Designing an antibody against toluene-4-monooxygenase system protein D

This site poses a problem of mixed chemistry. Arginines and glutamates lie among exposed backbone groups and a patch of nonpolar and aromatic side chains, so a binder must cover the greasy surface while leaving polar groups with partners or water. The target is protein D of the toluene-4-monooxygenase system, and the binder is an antibody Fv. All structures and effects on binding described here are computed predictions, not laboratory measurements.

Target sequence: MKAEDANANDFVGPIISRGEMSDAVKEAVEIDNPDREKRTEETAAYVRIEARGECIITFKTMSEILGRKFSIGELERNMPGFAGFIRTDSDQVRFVSNKRH

Starting binder: VH: EVQLLESGGGVVQPGGSLRLSCAASGFDFGYYAMNWVRQAPGRGLEWVSAINNGNDGTYYADSVKGRFTISRDNSKNTLYLQMNSLRAEDTAVYYCAKFEYDFSGNTPPYGFDYWGQGTLVTVSS VL: DIVMTQSPLSLPVTPGEPASISCRSSQSLVDRVGFNFLDWYLQKPGQSPQLLIYLASNRASGVPDRFSGSGSGTDFTLKISRVEAEDVGVYYCMQSKKLPLTFGQGTRLEIK

This is the structural model for those sequences.
Amino acid sequence: MKAEDANANDFVGPIISRGEMSDAVKEAVEIDNPDREKRTEETAAYVRIEARGECIITFKTMSEILGRKFSIGELERNMPGFAGFIRTDSDQVRFVSNKRH
Amino acid sequence: EVQLLESGGGVVQPGGSLRLSCAASGFDFGYYAMNWVRQAPGRGLEWVSAINNGNDGTYYADSVKGRFTISRDNSKNTLYLQMNSLRAEDTAVYYCAKFEYDFSGNTPPYGFDYWGQGTLVTVSS
Amino acid sequence: DIVMTQSPLSLPVTPGEPASISCRSSQSLVDRVGFNFLDWYLQKPGQSPQLLIYLASNRASGVPDRFSGSGSGTDFTLKISRVEAEDVGVYYCMQSKKLPLTFGQGTRLEIK
Repeated sequence: MKAEDANANDFVGPIISRGEMSDAVKEAVEIDNPDREKRTEETAAYVRIEARGECIITFKTMSEILGRKFSIGELERNMPGFAGFIRTDSDQVRFVSNKRH
Repeated sequence: EVQLLESGGGVVQPGGSLRLSCAASGFDFGYYAMNWVRQAPGRGLEWVSAINNGNDGTYYADSVKGRFTISRDNSKNTLYLQMNSLRAEDTAVYYCAKFEYDFSGNTPPYGFDYWGQGTLVTVSS
Repeated sequence: DIVMTQSPLSLPVTPGEPASISCRSSQSLVDRVGFNFLDWYLQKPGQSPQLLIYLASNRASGVPDRFSGSGSGTDFTLKISRVEAEDVGVYYCMQSKKLPLTFGQGTRLEIK
């Protein structure tokens, strides 16, 4: 009950189209969030990729994995949804939980 | 207004080929996964194939693998289904359909909210 | 493959009376977050399918409130509180939890 509520409320991250992008995002989340608990849930067309409390995806890591320049626009075209609150910077995107409710 | 318009159906002999098209308008086509669903005369619905928002994620029902190829051209807002080695059991109305997305929330993609009118494929000797 | 089983397959109804359609899946359709990947569609005579209910219980845009969906896991129900003549057609459930996407056999609702 309480642990389940904390786990459900605490995990944040994107929902990504299955394919090259979801594979890359899964790897990037492992690299960019090494000290956070991570989980994935795969459905028919999409993969939910999450980390506890905060999920960071750096554009440098994505570019290295994909072997090409990565842009926020490419992520957005492949991201039909997300858990938490999204914060976008020039070099990364972060998904954060709301700790103040 | 969202519209999906299938074309390319017709009568073809077994072993023949057809290419179906689905012209999309009224939404940003390149953001959405697309699907083909078919319905044999007097029968239920059967999912055929899906493609992600690009051409790098394609999926097929076992009954059509190796014979059908789904593709899309996002610059033309068009979805395609190349059907080769057609069989009598491929006779059906073919629909294109799109999932709906809640781009701002935790809700996963859901439901085929728009379908085309369908195009009839008849495989007959 | 996830098998979807609907009952009944034929449903004659008097206008103004309620109707209920069952859909069962061979595997659970709920994810860790709690979403049930089950949709309901209506195909009216001569028309393409139209979405009625998504994710088990949410009405699609423009669907009258006499339609409701319920259930979780493997057992799902579509209810029509008062059947109208325009509700005639074939009702399908579909799962989108796993590929291949699969439909129930359909339930033909007709006025008796």

Numbering runs sequentially along each chain and follows no antibody scheme. Binder residues carry the label VH or VL, and unlabelled residues belong to the target. Each trial edits the running best, initially the starting design, and is compared with it.

Trial 1 makes VL S96T, K97R and L101I in CDR-L3. The old serine and leucine only graze A44, while the lysine bonds to its backbone and forms a salt bridge with E41. Adding these edits should make binding tighter, and they are carried forward. VL T96 takes over the backbone bond to A44, VL I101 rests against that alanine, and VL R97 keeps the salt bridge while reaching the E42 backbone. Together they probably fit this stretch more closely.

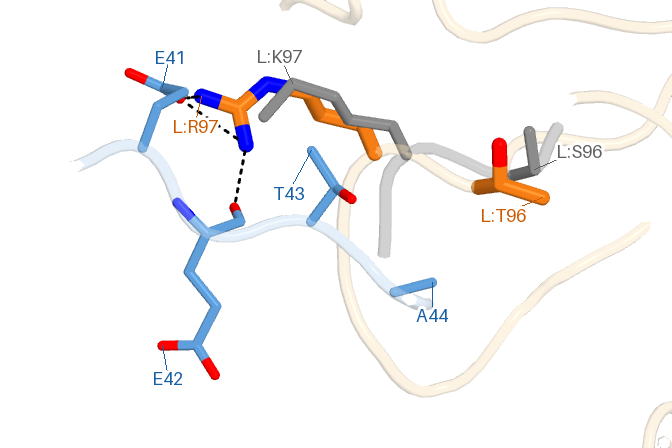
VL K97R and S96T beside E41 to A44, with old side chains in gray, new ones in orange and target residues in blue. Throughout, dashed lines are the polar contacts of just the one model drawn; the text goes by what most predictions agree on, which may be fewer bonds.

Trial 2 combines VH F99K, G105W and P108Y with VL K98F. The old residues, in that order, touch A45, bond to the F82 backbone, lie against Y46 and brush A44. Predicted engagement of the target wanes sharply, and the variant is dropped. No reliable binding arrangement emerges. Replacing both a glycine and a proline with aromatics may distort CDR-H3, but the cause cannot be isolated.

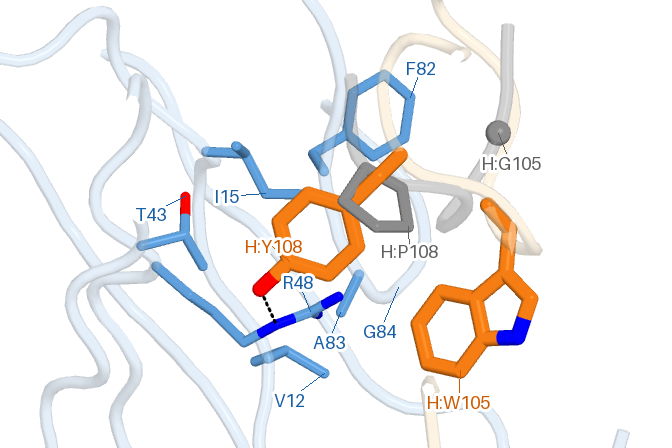
VH G105W and P108Y, with I15, R48 and F82 among the target residues drawn.

Trial 3 tests VH G54E, at a CDR-H2 position with no lasting target contact. If it is introduced, binding is expected to stay about the same, so the running best stands. The glutamate forms a salt bridge with R77, while VH Y59 loses its bond to the G19 backbone. An exposed ion pair may only just repay the cost of shedding water.

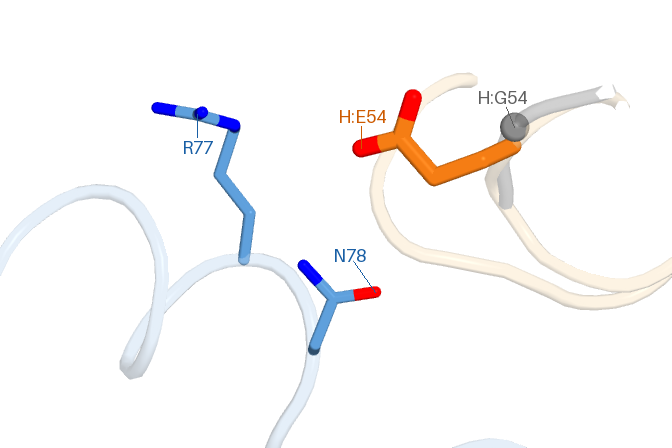
VH G54E near R77 and N78.

Trial 4 joins VH G54E to VH F99D and S104G. Of the old residues, only the phenylalanine holds a contact, with A45. Engineered into the running best, the edits roughly preserve predicted binding and are not kept. VH E54 reaches R77 and N78, VH D99 hydrogen-bonds to Y46, and VH G104 bonds to the P80 backbone. These gains may be offset by packing lost elsewhere against Y46 and P80.

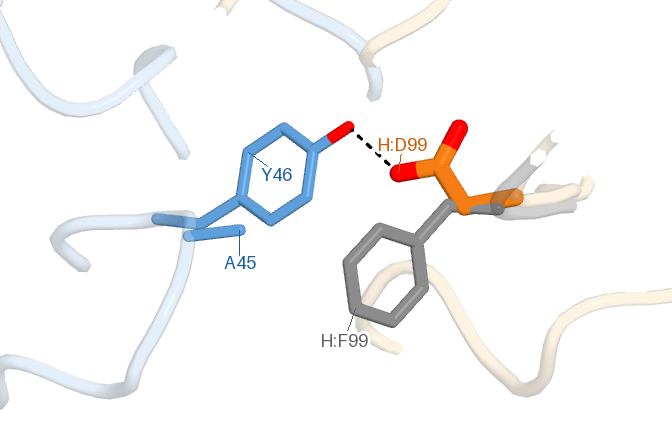
VH F99D near A45 and Y46.

Trial 5 makes VH F99I, N106E and P109R with VL L99F. Beforehand, these positions respectively touch A45, hydrogen-bond to R48, cover Y46 and P80, and meet R18 and A44. Adding the edits should make binding weaker, and they are discarded. The binder settles differently. VL F99 adds contact with T43, but the edited VH residues all disengage and CDR-H2 loses contacts too, which probably outweighs that gain. Even a glutamate fails to pair with R48 here.

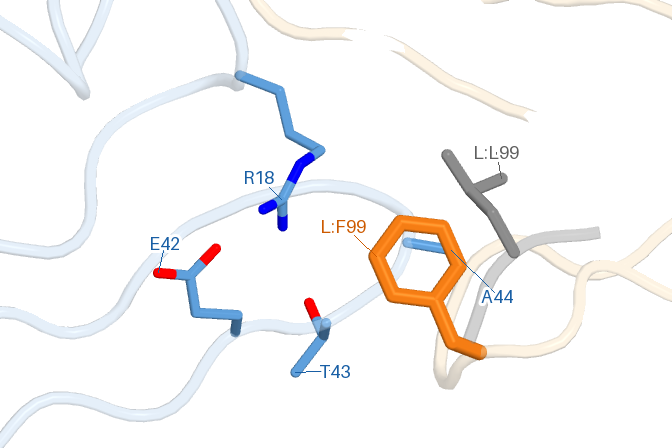
VL L99F with R18, E42, T43 and A44.

Trial 6 introduces VH D56T, Y59Q, F99D and Y101G. The aspartate sits against the like-charged E20, the first tyrosine bonds to the R18 and G19 backbone, the phenylalanine touches A45, and the second tyrosine covers P80. Modelled engagement falls steeply, leaving the running best in place. VH D99 again bonds to Y46, but the other new residues hardly reach the target. Stripping away both tyrosines plausibly costs more than easing the repulsion returns.

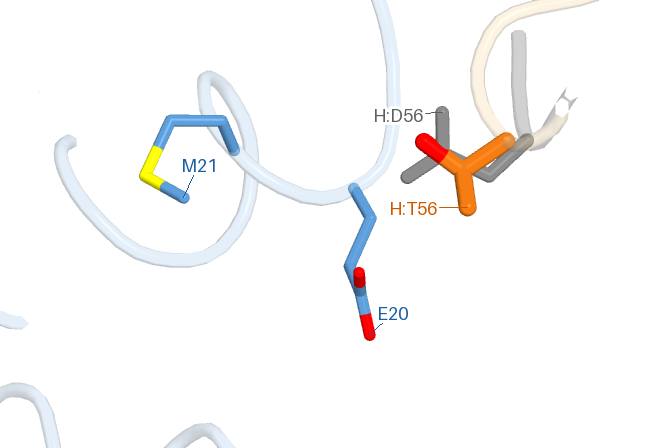
VH D56T near E20 and M21.

Trial 7 combines VH G54E, Y101I, N106G and P109I. The glycine has no partner, the tyrosine covers P80, the asparagine bonds to R48, and the proline lies on Y46 and P80. If these edits are introduced, binding is predicted to improve, and all are carried forward. VH I101 spans A45, Y46 and P80, whereas VH E54 just skims R77 and VH G106 and I109 hold no contact. Nearby, VH F103 now nestles against I15 and Y46, and VH S104 bonds to the P80 backbone. CDR-H3 seems to cover the nonpolar patch better, despite hydrogen bonds lost here and in CDR-H2.

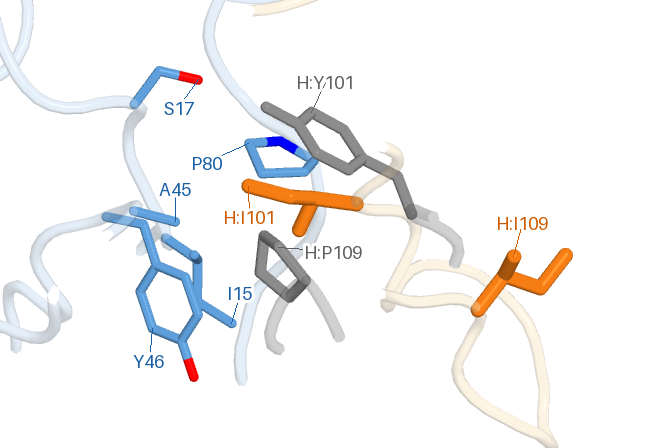
VH Y101I and P109I with I15, S17, A45, Y46 and P80.

Trial 8 makes VH Y31R and F103S with VL F37L. The old rings lie, respectively, against R77, against I15 and Y46, and against T43 and Y46. Engineered into the running best, these edits greatly loosen predicted binding and are rejected. The binder has no dependable placement. Lost aromatic packing could be responsible, as could an arginine brought near R77.

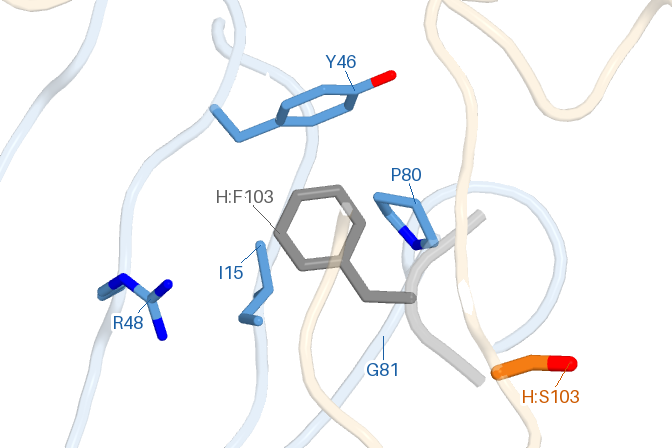
VH F103S with I15, Y46, R48, P80 and G81.

Trial 9 tests VH N55G, replacing a CDR-H2 asparagine that has no stable target contact. Adding it should make binding tighter, and it joins the running best. The glycine has no partner either, but its neighbours gain hydrogen bonds, VH E54 to N78 and VH D56 to the E20 backbone. Glycine permits unusual backbone angles, which may let this turn position them better.

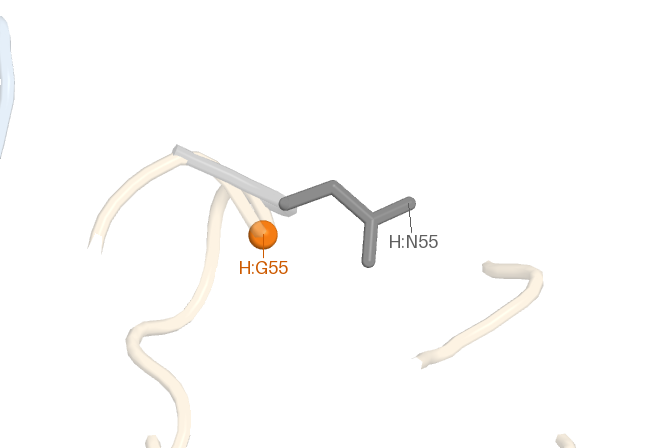
VH N55G, with no target residue close enough to be drawn.

Trial 10 makes VL V30L, V33L, F35W and I101T. The first valine is free of the target, the second touches R48, the phenylalanine skims Y46 and R48, and the isoleucine rests on A44. Computed engagement declines sharply, and the edits are set aside. VL L33 still meets R48, VL W35 touches A3, and VL T101 largely lets go of A44. A bulkier CDR-L1 or thinner cover on A44 might explain the loss.

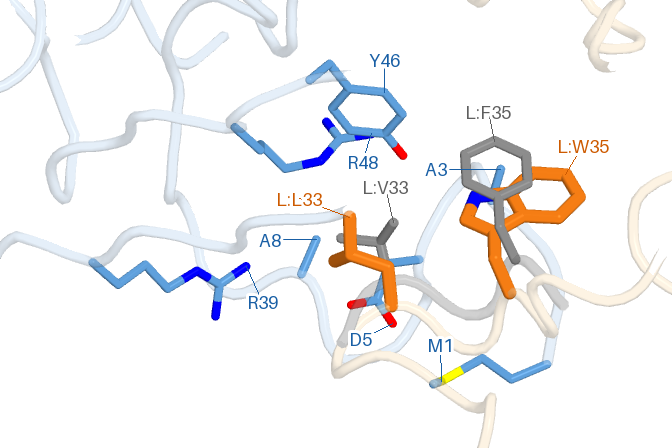
VL V33L and F35W, with A3, R39, Y46 and R48 among the target residues drawn.

Trial 11 tests VH I109P, returning an isoleucine without a regular target contact to the starting proline. If it is introduced, binding is expected to weaken greatly, so isoleucine stays. The proline regains Y46 and P80, but the binder shifts and VH F103 leaves I15 and Y46. This lone edit shows that position 109 of VH matters in the present loop, probably by shaping how its neighbours meet the target.

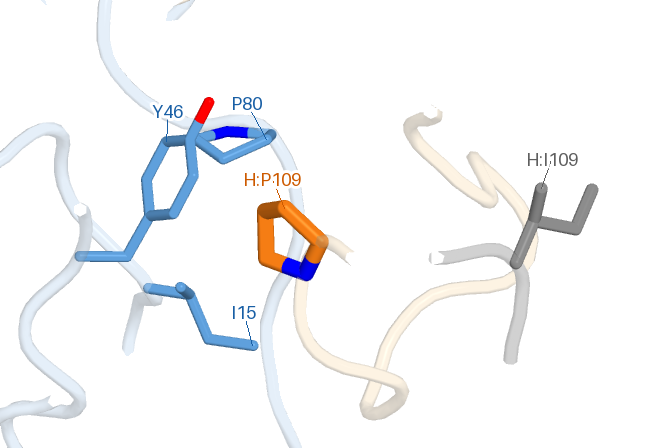
VH I109P near I15, Y46 and P80, with the old binder superimposed on the new pose.

Trial 12 makes VL D31N, R32L, F37Y and K98R. The aspartate is near the like-charged E41, and the arginine lies along R39 while bonding to T40 and E41. The phenylalanine covers T43 and Y46, and the lysine brushes A44. Engineered into the running best, the edits markedly loosen modelled binding and are not retained. VL N31 bonds to E41, VL Y37 bonds to Y46, and VL R98 still only brushes A44. However, VL L32 cannot keep the bond to T40, and VH S104 loses its bond to P80. Those backbone bonds may matter more than removing like-charge pairs.

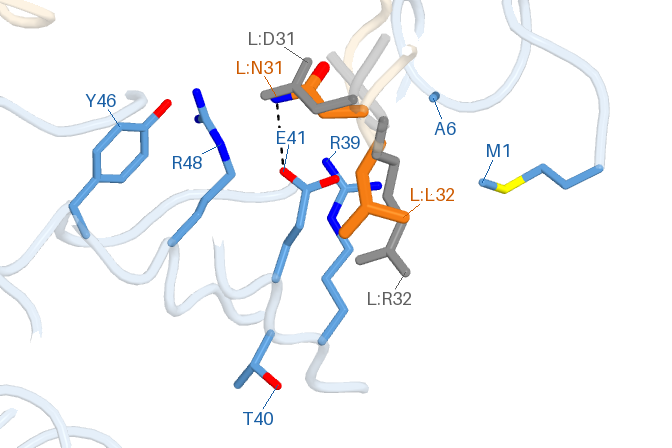
VL R32L and D31N, with R39, T40 and E41 among the target residues drawn.

Trial 13 tests VH P108V, at a proline that now has no persistent target contact. Adding it should make binding much weaker, so proline stays. The valine also finds no partner, while VL R32 trades packing against R39 for a salt bridge with E41. These small changes hardly explain the loss, and the proline may be needed to brace CDR-H3.

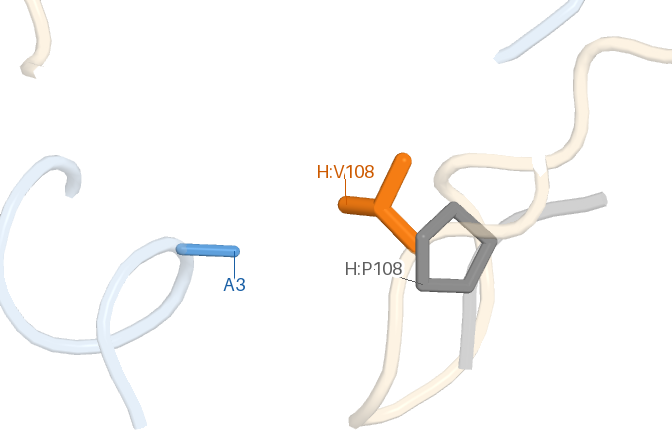
VH P108V with the target's A3.

Trial 14 tests VL V33D, where the valine leans on R48. Predicted engagement wanes, and the valine is kept. The aspartate forms salt bridges with R39 and R48 but also approaches E50. That repulsion and the cost of desolvating a carboxylate probably outweigh the attraction.

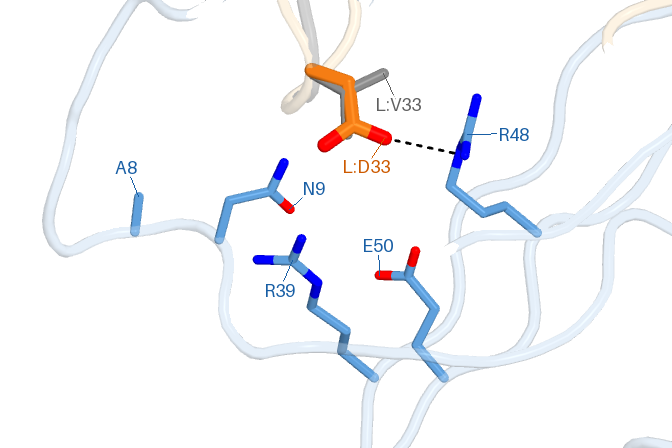
VL V33D with A8, N9, R39, R48 and E50.

Trial 15 tests VL K98H, where the lysine makes only glancing contact with A44. If it is introduced, binding is predicted to stay about the same, and the running best is unchanged. Histidine touches A44 just as lightly, suggesting that neither side chain contributes much.

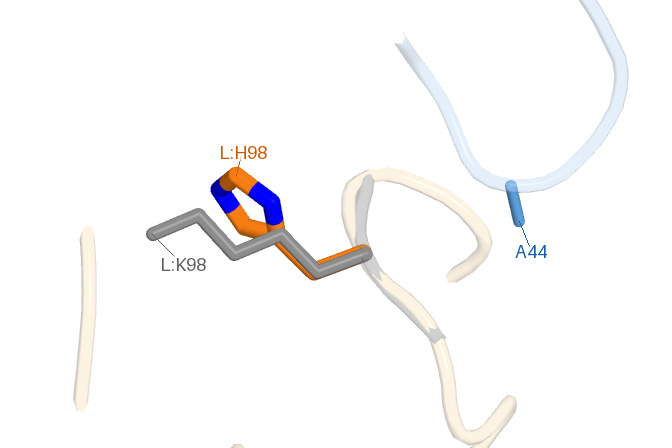
VL K98H near A44.

The best design overall comes from trial 9 and carries VH G54E, N55G, Y101I, N106G and P109I with VL S96T, K97R and L101I. Its interface is confidently modelled, and it is predicted to bind far better than the start.

Final binder: VH: EVQLLESGGGVVQPGGSLRLSCAASGFDFGYYAMNWVRQAPGRGLEWVSAINNEGDGTYYADSVKGRFTISRDNSKNTLYLQMNSLRAEDTAVYYCAKFEIDFSGGTPIYGFDYWGQGTLVTVSS VL: DIVMTQSPLSLPVTPGEPASISCRSSQSLVDRVGFNFLDWYLQKPGQSPQLLIYLASNRASGVPDRFSGSGSGTDFTLKISRVEAEDVGVYYCMQTRKLPITFGQGTRLEIK

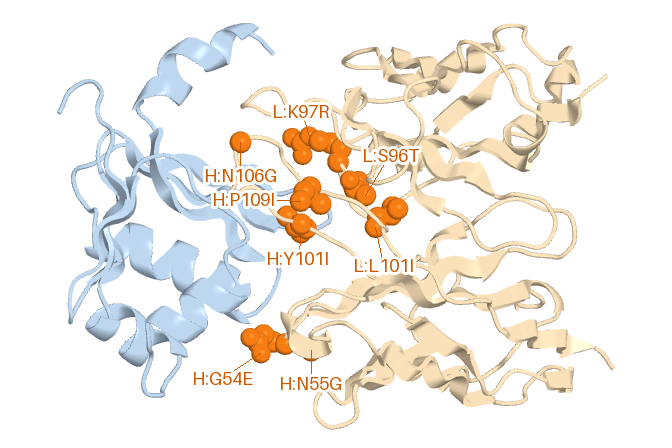
The whole final complex, with the target in pale blue, the binder in pale orange and side chains that differ from the start as orange spheres.

The predictions favor nonpolar cover over I15, A45, Y46 and P80, supplied by VH F99, I101 and F103 with VL F37, though aspartate at VH 99 is tolerated in one combination. Around E41 to A44 they favor VL R97 for charge pairing, VL T96 for a backbone bond and VL L99 and I101 for packing, a set supported only by grouped edits. At the margins, the favored design keeps VH Y31 against R77, VH Y59 against R18 and VL R32 along R39 and T40.

The clearest single-edit preferences concern residues that stand off the target and probably shape loops: glycine at VH 55, proline at VH 108 and isoleucine at VH 109. The predictions argue against removing several interface aromatics at once, against an acid at VL 33, and against assuming that a new salt bridge means tighter binding.